# Reading an interface: a minibinder against YggU

The target is YggU, a small protein of the UPF0235 family. The site combines a strand near the beginning of the chain shown with the loops and short helix near its end.

Target sequence: MNAVTVNDDGLVLRLYIQPKASRDSIVGLHGDEVKVAITAPPVDGQANSHLVKFLGKQFRVAKSQVVIEKGELGRHKQIKIINPQQIPPEIAALIN

Starting binder, 64 residues in three helices: SMTENERALIRFLRRQMKAAAKTREGAREQFDYLRNLYAASGRLEEMIKEEFIEEIRALERAAQ

Predicted starting complex, target first:
Amino acid sequence: MNAVTVNDDGLVLRLYIQPKASRDSIVGLHGDEVKVAITAPPVDGQANSHLVKFLGKQFRVAKSQVVIEKGELGRHKQIKIINPQQIPPEIAALIN
Amino acid sequence: SMTENERALIRFLRRQMKAAAKTREGAREQFDYLRNLYAASGRLEEMIKEEFIEEIRALERAAQ
């Protein structure tokens, strides 16, 4: 199963989320997922809101274009980025 | 030969490079992006240099 999938209107990402990190970053492959570190604590929707804002900035899209498709409550998430205007190099490198 | 995903990435990069070459700052930003991409994937470095010879030269000129 690919960590990054390209479809008609964007990218689908399979992510492993590391909360309470020292900085926000897209780290790289973690098994068959992309590890994303975020500074937010793992509290209810706070981590999800922070993740959406971070990814929106990284792909230069509005927050509404970052959609959590699966894993709302867990560390393993499937997230769709609709019409990305930029693709972080760590993500582009995993497109195959 | 390239996968469907790789072809989609090539189309995205062509658009991005064309837009970036319009200004010096855009071109310099694009070179920083490519440098990071090459560091992350030697395979993509080889593919991009083969596919984008003309676009890379245009970026070089614009970054001057």

At the start, binder helix 1 lies against target Val6, Gln86, Ile87, Ile95 and Asn96. Helix 2 covers target Pro89, and helix 3 reaches Ala92. All structures and outcomes here are computed, so experiments might tell a different story. Each step mutates the best design so far, called the reference, and is compared with it.

## Step 1: N5S and L9Y

In binder helix 1, Asn5 touches target Val6 and hydrogen-bonds to the Asn96 backbone, while Leu9 rests on target Ile95. What do N5S and L9Y do together?

Result: The pair is computed to be unfavorable, and the starting design remains the reference. The variant has no reliable pose. Serine may be too short for the hydrogen bond, or tyrosine's hydroxyl may suit the nonpolar surface poorly.

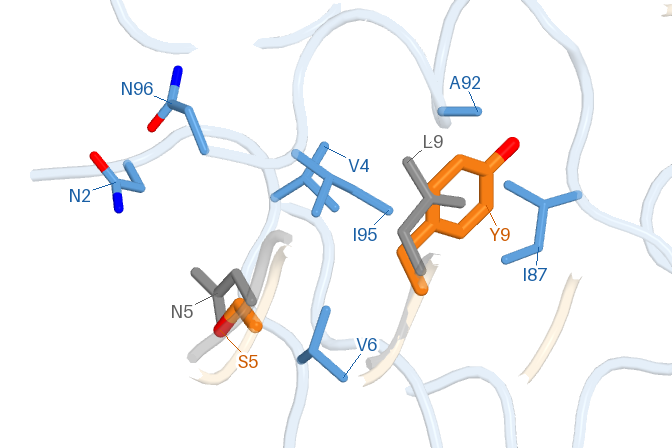
N5S and L9Y overlaid on the reference pose, with old side chains gray, new ones orange, and target residues including Val6, Ile95 and Asn96 blue. Each close-up shows one of several predicted models, with close polar atoms joined by dashes; only those that persist from model to model count as bonds in the text.

## Step 2: L9F and Y33W

Binder Leu9 meets target Ile95, and Tyr33 in helix 2 lies on target Pro89 while bonding to the Ile87 backbone. How do L9F and Y33W fare?

Result: They are predicted to stabilize the complex, and both enter the reference. Phe9 touches target Ala92 as well as Ile95. Trp33 keeps tyrosine's contacts and adds packing against target Ile87 and Ala92. Broader nonpolar coverage probably helps, though this step cannot apportion the credit.

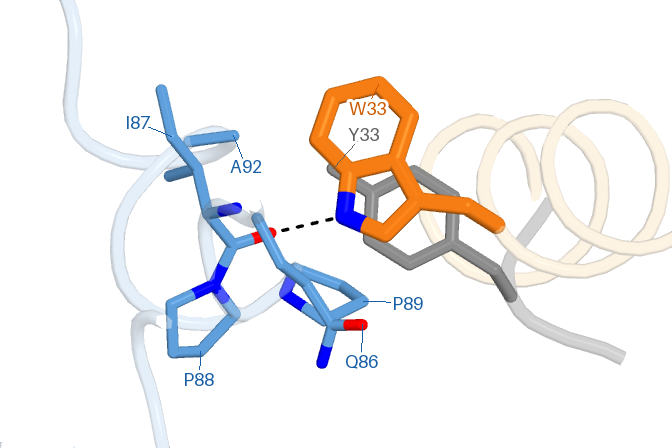
Y33W beside target Ile87, Pro89 and Ala92.

## Step 3: F12I and W33K

Phe12 in binder helix 1 contacts target Pro84 and Ile87, while Trp33 covers target Ile87, Pro89 and Ala92. What follows from F12I with W33K?

Result: The combination is computed to be strongly unfavorable and is dropped. Its placement is uncertain, but removing two rings and introducing a charge plausibly disrupts the packing around target Ile87.

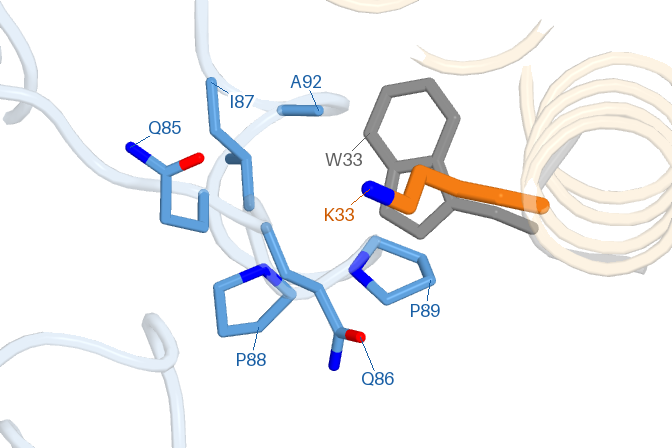
W33K overlaid on the reference pose near target Ile87, Pro89 and Ala92.

## Step 4: F12S

F12S replaces the binder's ring on target Pro84 and Ile87 with a small polar group. How does the complex respond?

Result: This mutation alone is predicted to destabilize it greatly, so Phe12 stays. No dependable pose emerges, and the likely lesson is that position 12 needs nonpolar bulk.

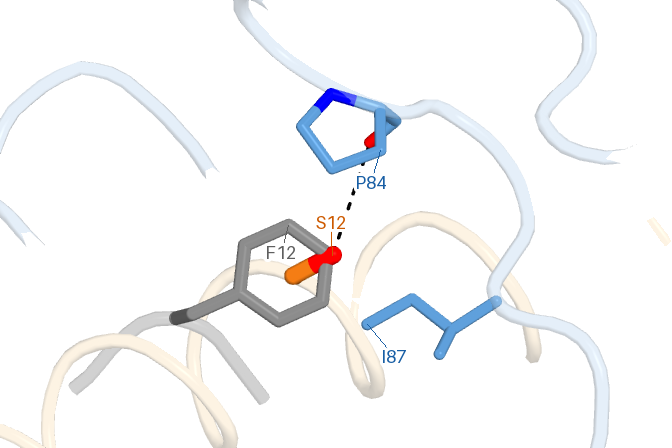
F12S beside target Pro84 and Ile87.

## Step 5: Q16T and W33N

Gln16 in binder helix 1 grazes target Gln85 and Gln86, and Trp33 spans the neighboring patch around target Pro89. What is the effect of Q16T and W33N?

Result: Computed to be highly unfavorable, the pair is set aside. The geometry is unresolved. Asparagine probably covers too little of the patch, although Q16T may contribute.

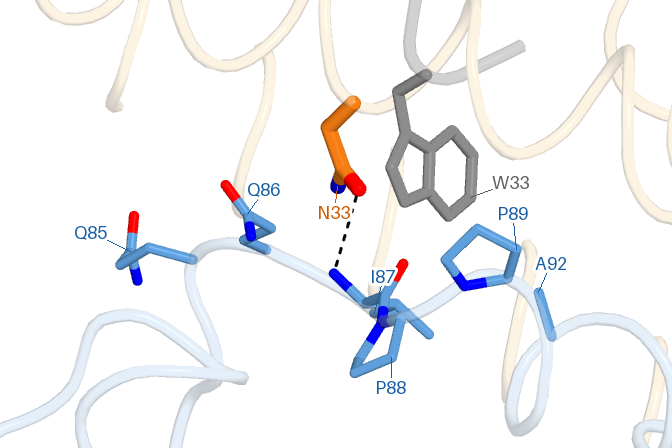
W33N with target Gln86, Ile87, Pro89 and Ala92.

## Step 6: F9I

Binder Phe9 sits against target Ala92 and Ile95. What happens when F9I exchanges one hydrophobic side chain for another?

Result: The exchange is predicted to destabilize the complex severely, leaving no trustworthy pose, and Phe9 is kept. Shape seems to matter here: isoleucine branches close to the backbone and reaches less far than a phenyl ring.

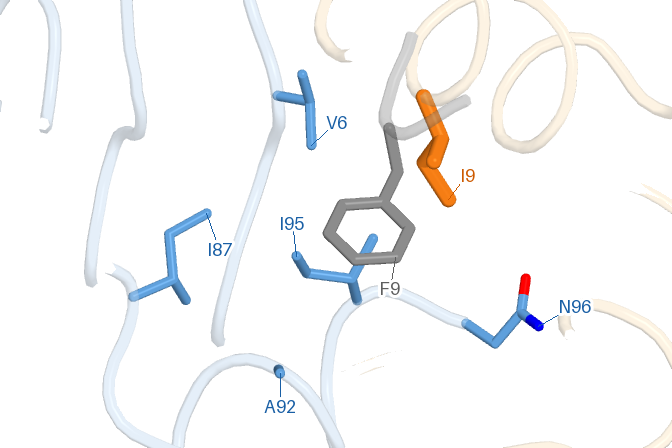
F9I among target Val6, Ile87, Ala92 and Ile95.

## Step 7: F12V and W33V

Binder Phe12 and Trp33 converge on target Ile87 from different helices. Where do F12V and W33V leave the design?

Result: Two valines are computed to be very unfavorable, and the reference stands. The binder cannot be placed with confidence. Valine is nonpolar, but presumably too short to fill the space the rings leave.

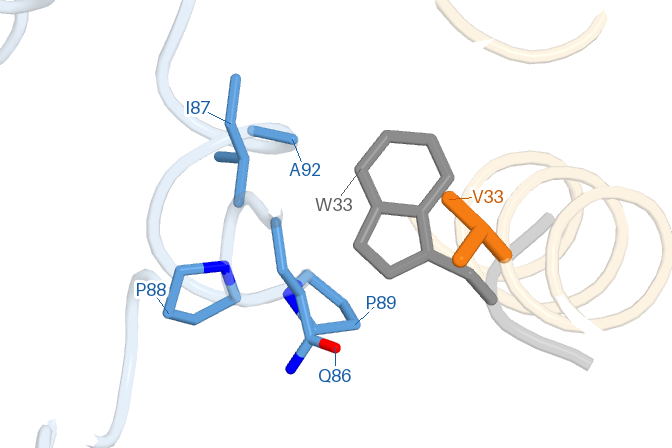
W33V overlaid on the reference pose by target Ile87, Pro89 and Ala92.

## Step 8: N5I and L44D

Binder Asn5 hydrogen-bonds to the target backbone at Val4, Val6 and Asn96. Leu44, in helix 3, lightly brushes target Ala92, Ala93 and Ile95. What comes of N5I with L44D?

Result: Together they are predicted to destabilize the complex greatly, and neither is retained. No clear pose is available, but either could be costly: isoleucine's side chain cannot form hydrogen bonds, and aspartate brings charge to nonpolar surroundings.

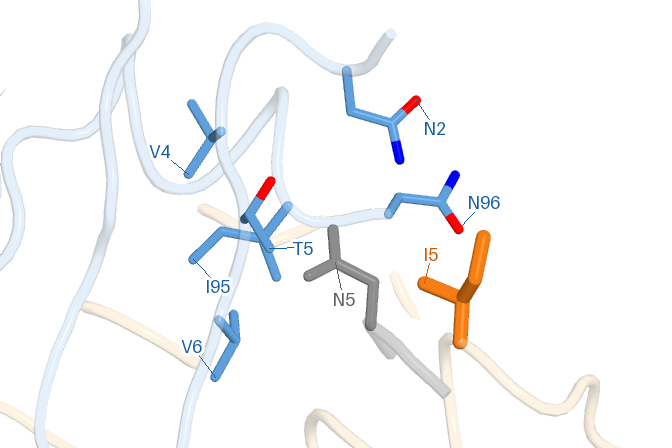
N5I near target Val4, Val6 and Asn96.

## Step 9: L44Q

Binder Leu44 sits at the edge of target Ala92, Ala93 and Ile95. What does L44Q, polar but uncharged, do on its own?

Result: Glutamine is computed to be strongly unfavorable, with no settled pose, so leucine remains. Leucine's light contacts do not explain so large an effect. It may also support the packing of the binder's own helices.

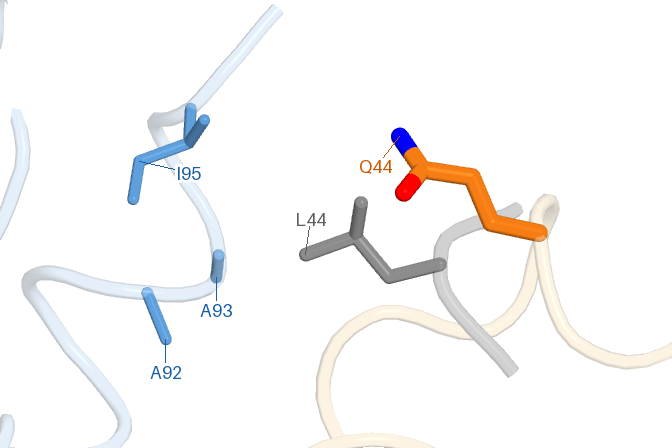
L44Q beside target Ala92, Ala93 and Ile95.

## Step 10: W33Q and S41W

Binder Trp33 covers target Ile87, Pro89 and Ala92, and the binder's loop residue Ser41 touches target Ala93. What if W33Q and S41W relocate the tryptophan?

Result: The move is predicted to destabilize the complex substantially and is not adopted. With the pose in doubt, lost packing at position 33 and crowding at position 41 are both plausible causes.

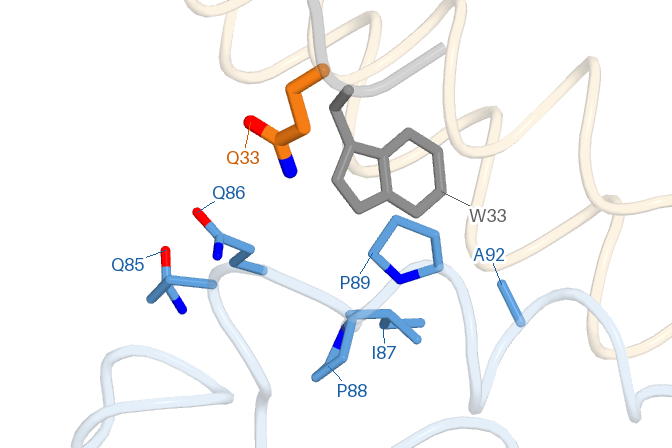
W33Q overlaid on the reference pose near target Ile87, Pro89 and Ala92.

## Step 11: R11Y and L44W

Arg11 in binder helix 1 forms a salt bridge with target Asp8, while Leu44 skims target Ala92, Ala93 and Ile95. How do the aromatic mutations R11Y and L44W perform?

Result: They are computed to be highly unfavorable, and the reference is unchanged. No firm placement is found. Tyrosine cannot keep the salt bridge, and tryptophan may overfill leucine's space.

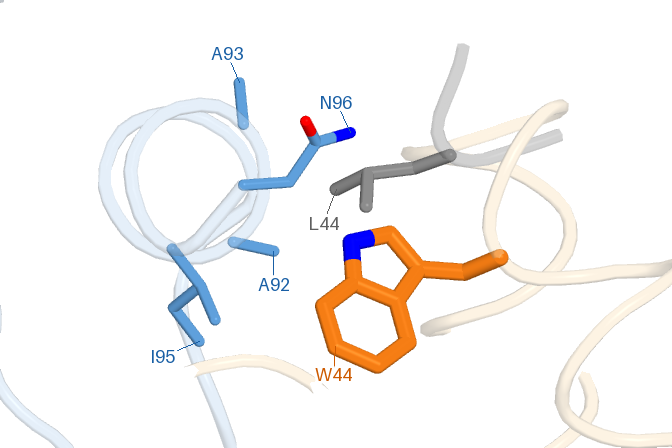
L44W with target Ala92, Ala93, Ile95 and Asn96.

## Step 12: R15A, Q16S and L44K

In binder helix 1, Arg15 bonds to the backbone of target Asp8, and Gln16 just reaches target Gln85 and Gln86. Binder Leu44 borders target Ala92. What do R15A, Q16S and L44K bring?

Result: The trio is predicted to destabilize the complex severely and is discarded. The pose is unreliable. A polar residue at 44 is a reasonable suspect after step 9, but losing Arg15's bond could also count.

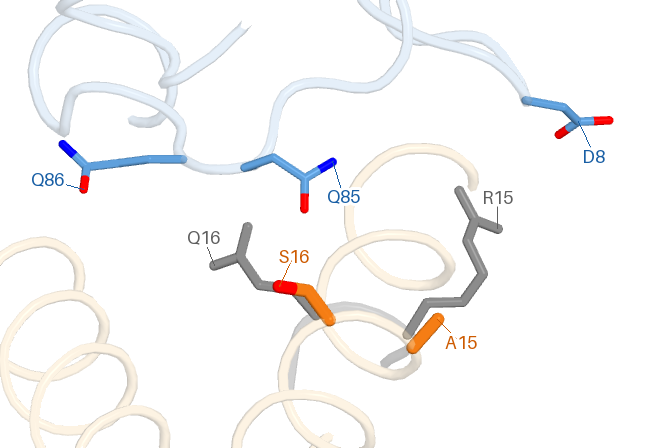
Q16S and R15A overlaid on the reference pose beside target Asp8, Gln85 and Gln86.

## Step 13: W33Y

Binder Trp33 touches target Ile87, Pro89 and Ala92 and bonds to the Ile87 backbone. What happens when W33Y restores tyrosine, with Phe9 now present?

Result: Tyrosine is computed to be strongly favorable, giving a new reference. It keeps the backbone bond and lies against target Gln86, Ile87 and Pro89. Binder Phe12 shifts from target Pro84 to Gln85 and Gln86, and binder Asn5 gains contact with target Thr5, so the smaller ring may let helix 1 settle better.

This design differs from the start only by L9F, which points to Phe9 as the source of the predicted gain in step 2.

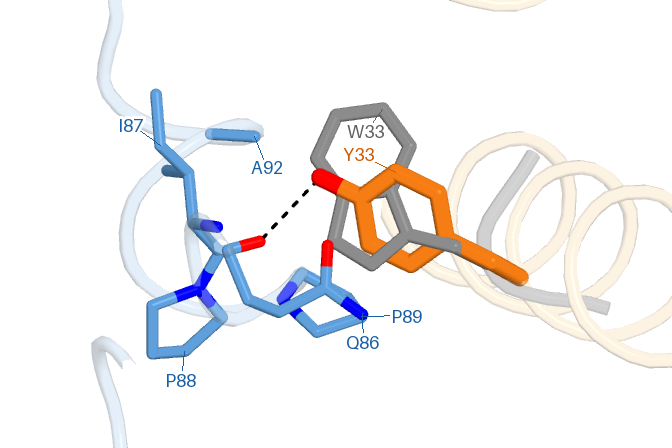
W33Y beside target Gln86, Ile87, Pro89 and Ala92.

## Step 14: E4I, R11Q and L44I

In binder helix 1, Glu4 grazes target Val6 and Arg11 pairs with target Asp8. Binder Leu44 now rests on target Ala92. How do E4I, R11Q and L44I compare?

Result: These mutations are predicted to destabilize the complex greatly, and none carries forward. Without a credible pose the cause stays open, though the missing salt bridge and isoleucine's different branching are candidates.

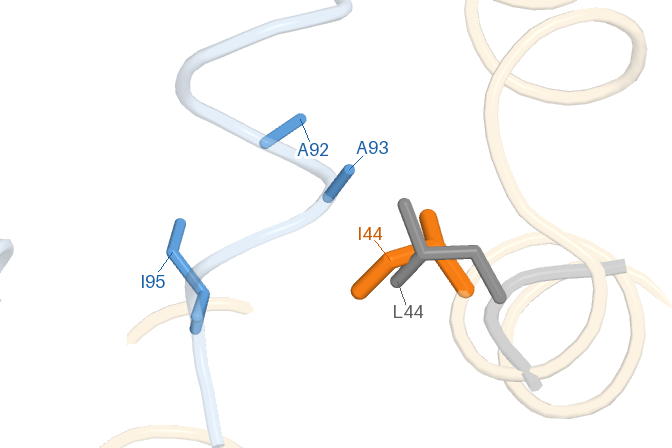
L44I near target Ala92, Ala93 and Ile95.

## Step 15: F12V and N36S

Binder Phe12 lies along target Gln85, Gln86 and Ile87, and Asn36 in helix 2 touches target Pro89. What does shortening both through F12V and N36S do?

Result: The change is computed to be very unfavorable, so the reference holds. Ser36 still meets target Pro89, but Val12 reaches only Ile87. Binder Asn5 and Gln16 also lose bonds to the target backbone. Reduced coverage at position 12 is the likelier cause, consistent with step 4.

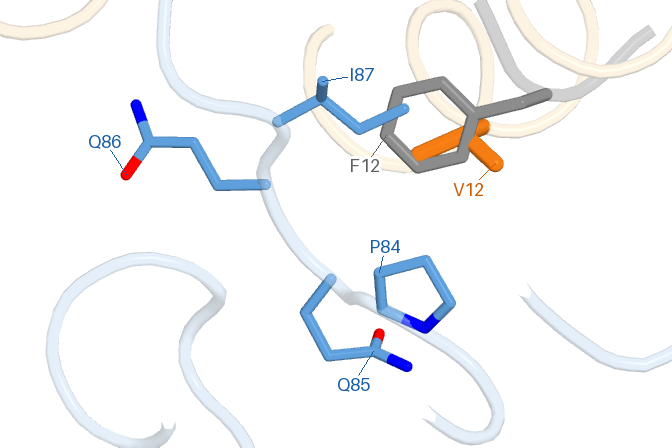
F12V with target Pro84, Gln85, Gln86 and Ile87.

## Step 16: R11N, F12Y and L37I

Binder Arg11 pairs with target Asp8, Phe12 lines the target loop from Gln85 to Ile87, and Leu37 in helix 2 contacts target Pro89. What follows from R11N, F12Y and L37I?

Result: The set is predicted to destabilize the complex strongly and is left behind. Asn11 makes no lasting target contact. Tyr12 touches target Pro84 and Ile87 and bonds to the Pro84 backbone, while Ile37 meets Ile87 instead of Pro89. Binder Phe9 loses target Ala92, and binder Gln16 loses its bonds to target Gln85 and Gln86. These losses may together outweigh the new bond.

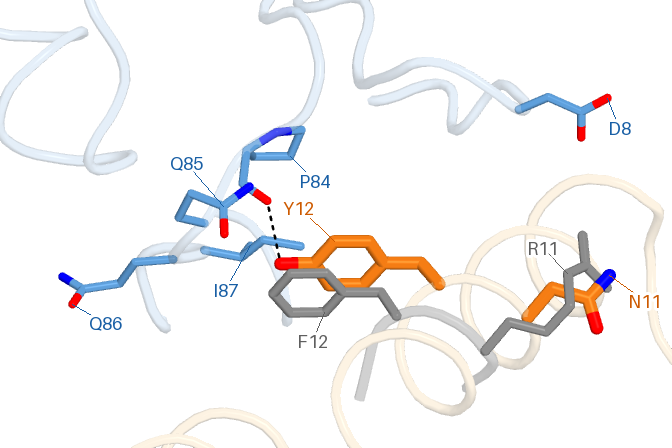
F12Y and R11N near target Asp8, Pro84 and Ile87.

## Step 17: F12W, N36R and F52L

Binder Phe12 covers target Gln85 to Ile87, and Asn36 meets target Pro89. Phe52 in binder helix 3 has no persistent contact with the target. How do F12W, N36R and F52L fare?

Result: The combination is computed to be favorable and becomes the reference. Trp12 bonds to the target Pro84 backbone while resting on Gln86 and Ile87. Arg36 stays on target Pro89, Leu52 remains off the interface, and binder Gln16 loses its bonds to target Gln85 and Gln86.

Tryptophan may help by combining a broad ring with a hydrogen-bond donor, but no variant isolates it. Tyr12 also bonds to Pro84 in step 16, so that bond is no guarantee of a gain.

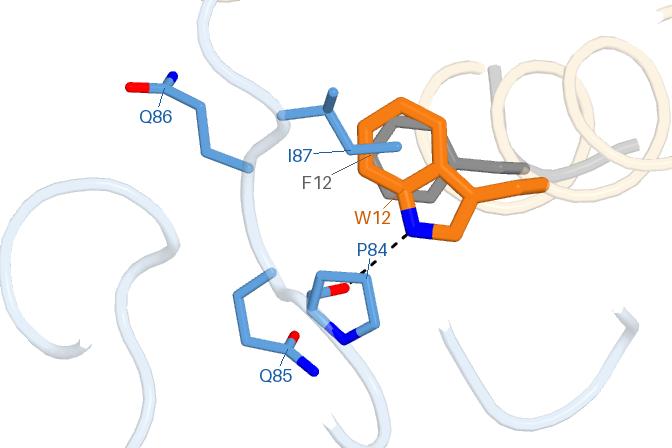
F12W beside target Pro84, Gln85, Gln86 and Ile87.

## What this target wants from a binder

The best design, from step 17, carries L9F, F12W, N36R and F52L. It is computed to be far more favorable than the start, and its interface is predicted with confidence.

Final sequence: SMTENERAFIRWLRRQMKAAAKTREGAREQFDYLRRLYAASGRLEEMIKEELIEEIRALERAAQ

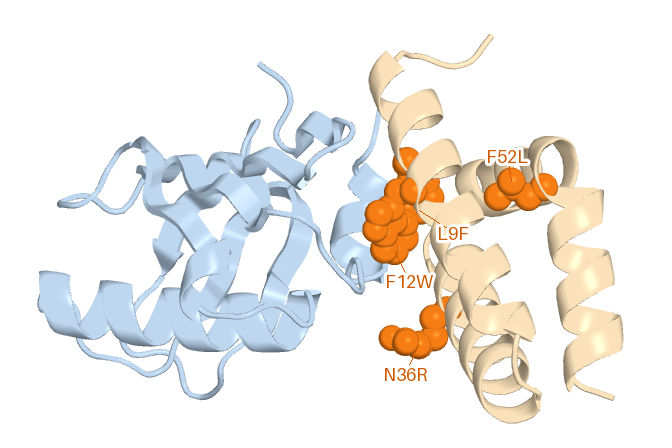
The whole final complex, with the target pale blue, the binder pale orange, and side chains that differ from the start as orange spheres.

The predictions favor three aromatic binder residues gathered around target Ile87. Position 9 prefers phenylalanine, which also reaches target Ala92 and Ile95. Position 12 takes phenylalanine or, in the final combination, tryptophan along the target loop. Position 33 prefers tyrosine to tryptophan, covering target Pro89 while bonding to the Ile87 backbone.

Around this core, the favored designs keep leucine at binder position 44, along with Leu37 on target Pro89 and a small Ser41 by target Ala93. They also retain Asn5 for backbone hydrogen bonds and Arg11 for the salt bridge with target Asp8. Of these surrounding positions, only 44 is tested by a single mutation.

The predictions argue against small or charged replacements for the rings at 12 and 33, isoleucine at 9, and polar residues at 44, where even a lightly touching leucine appears to matter.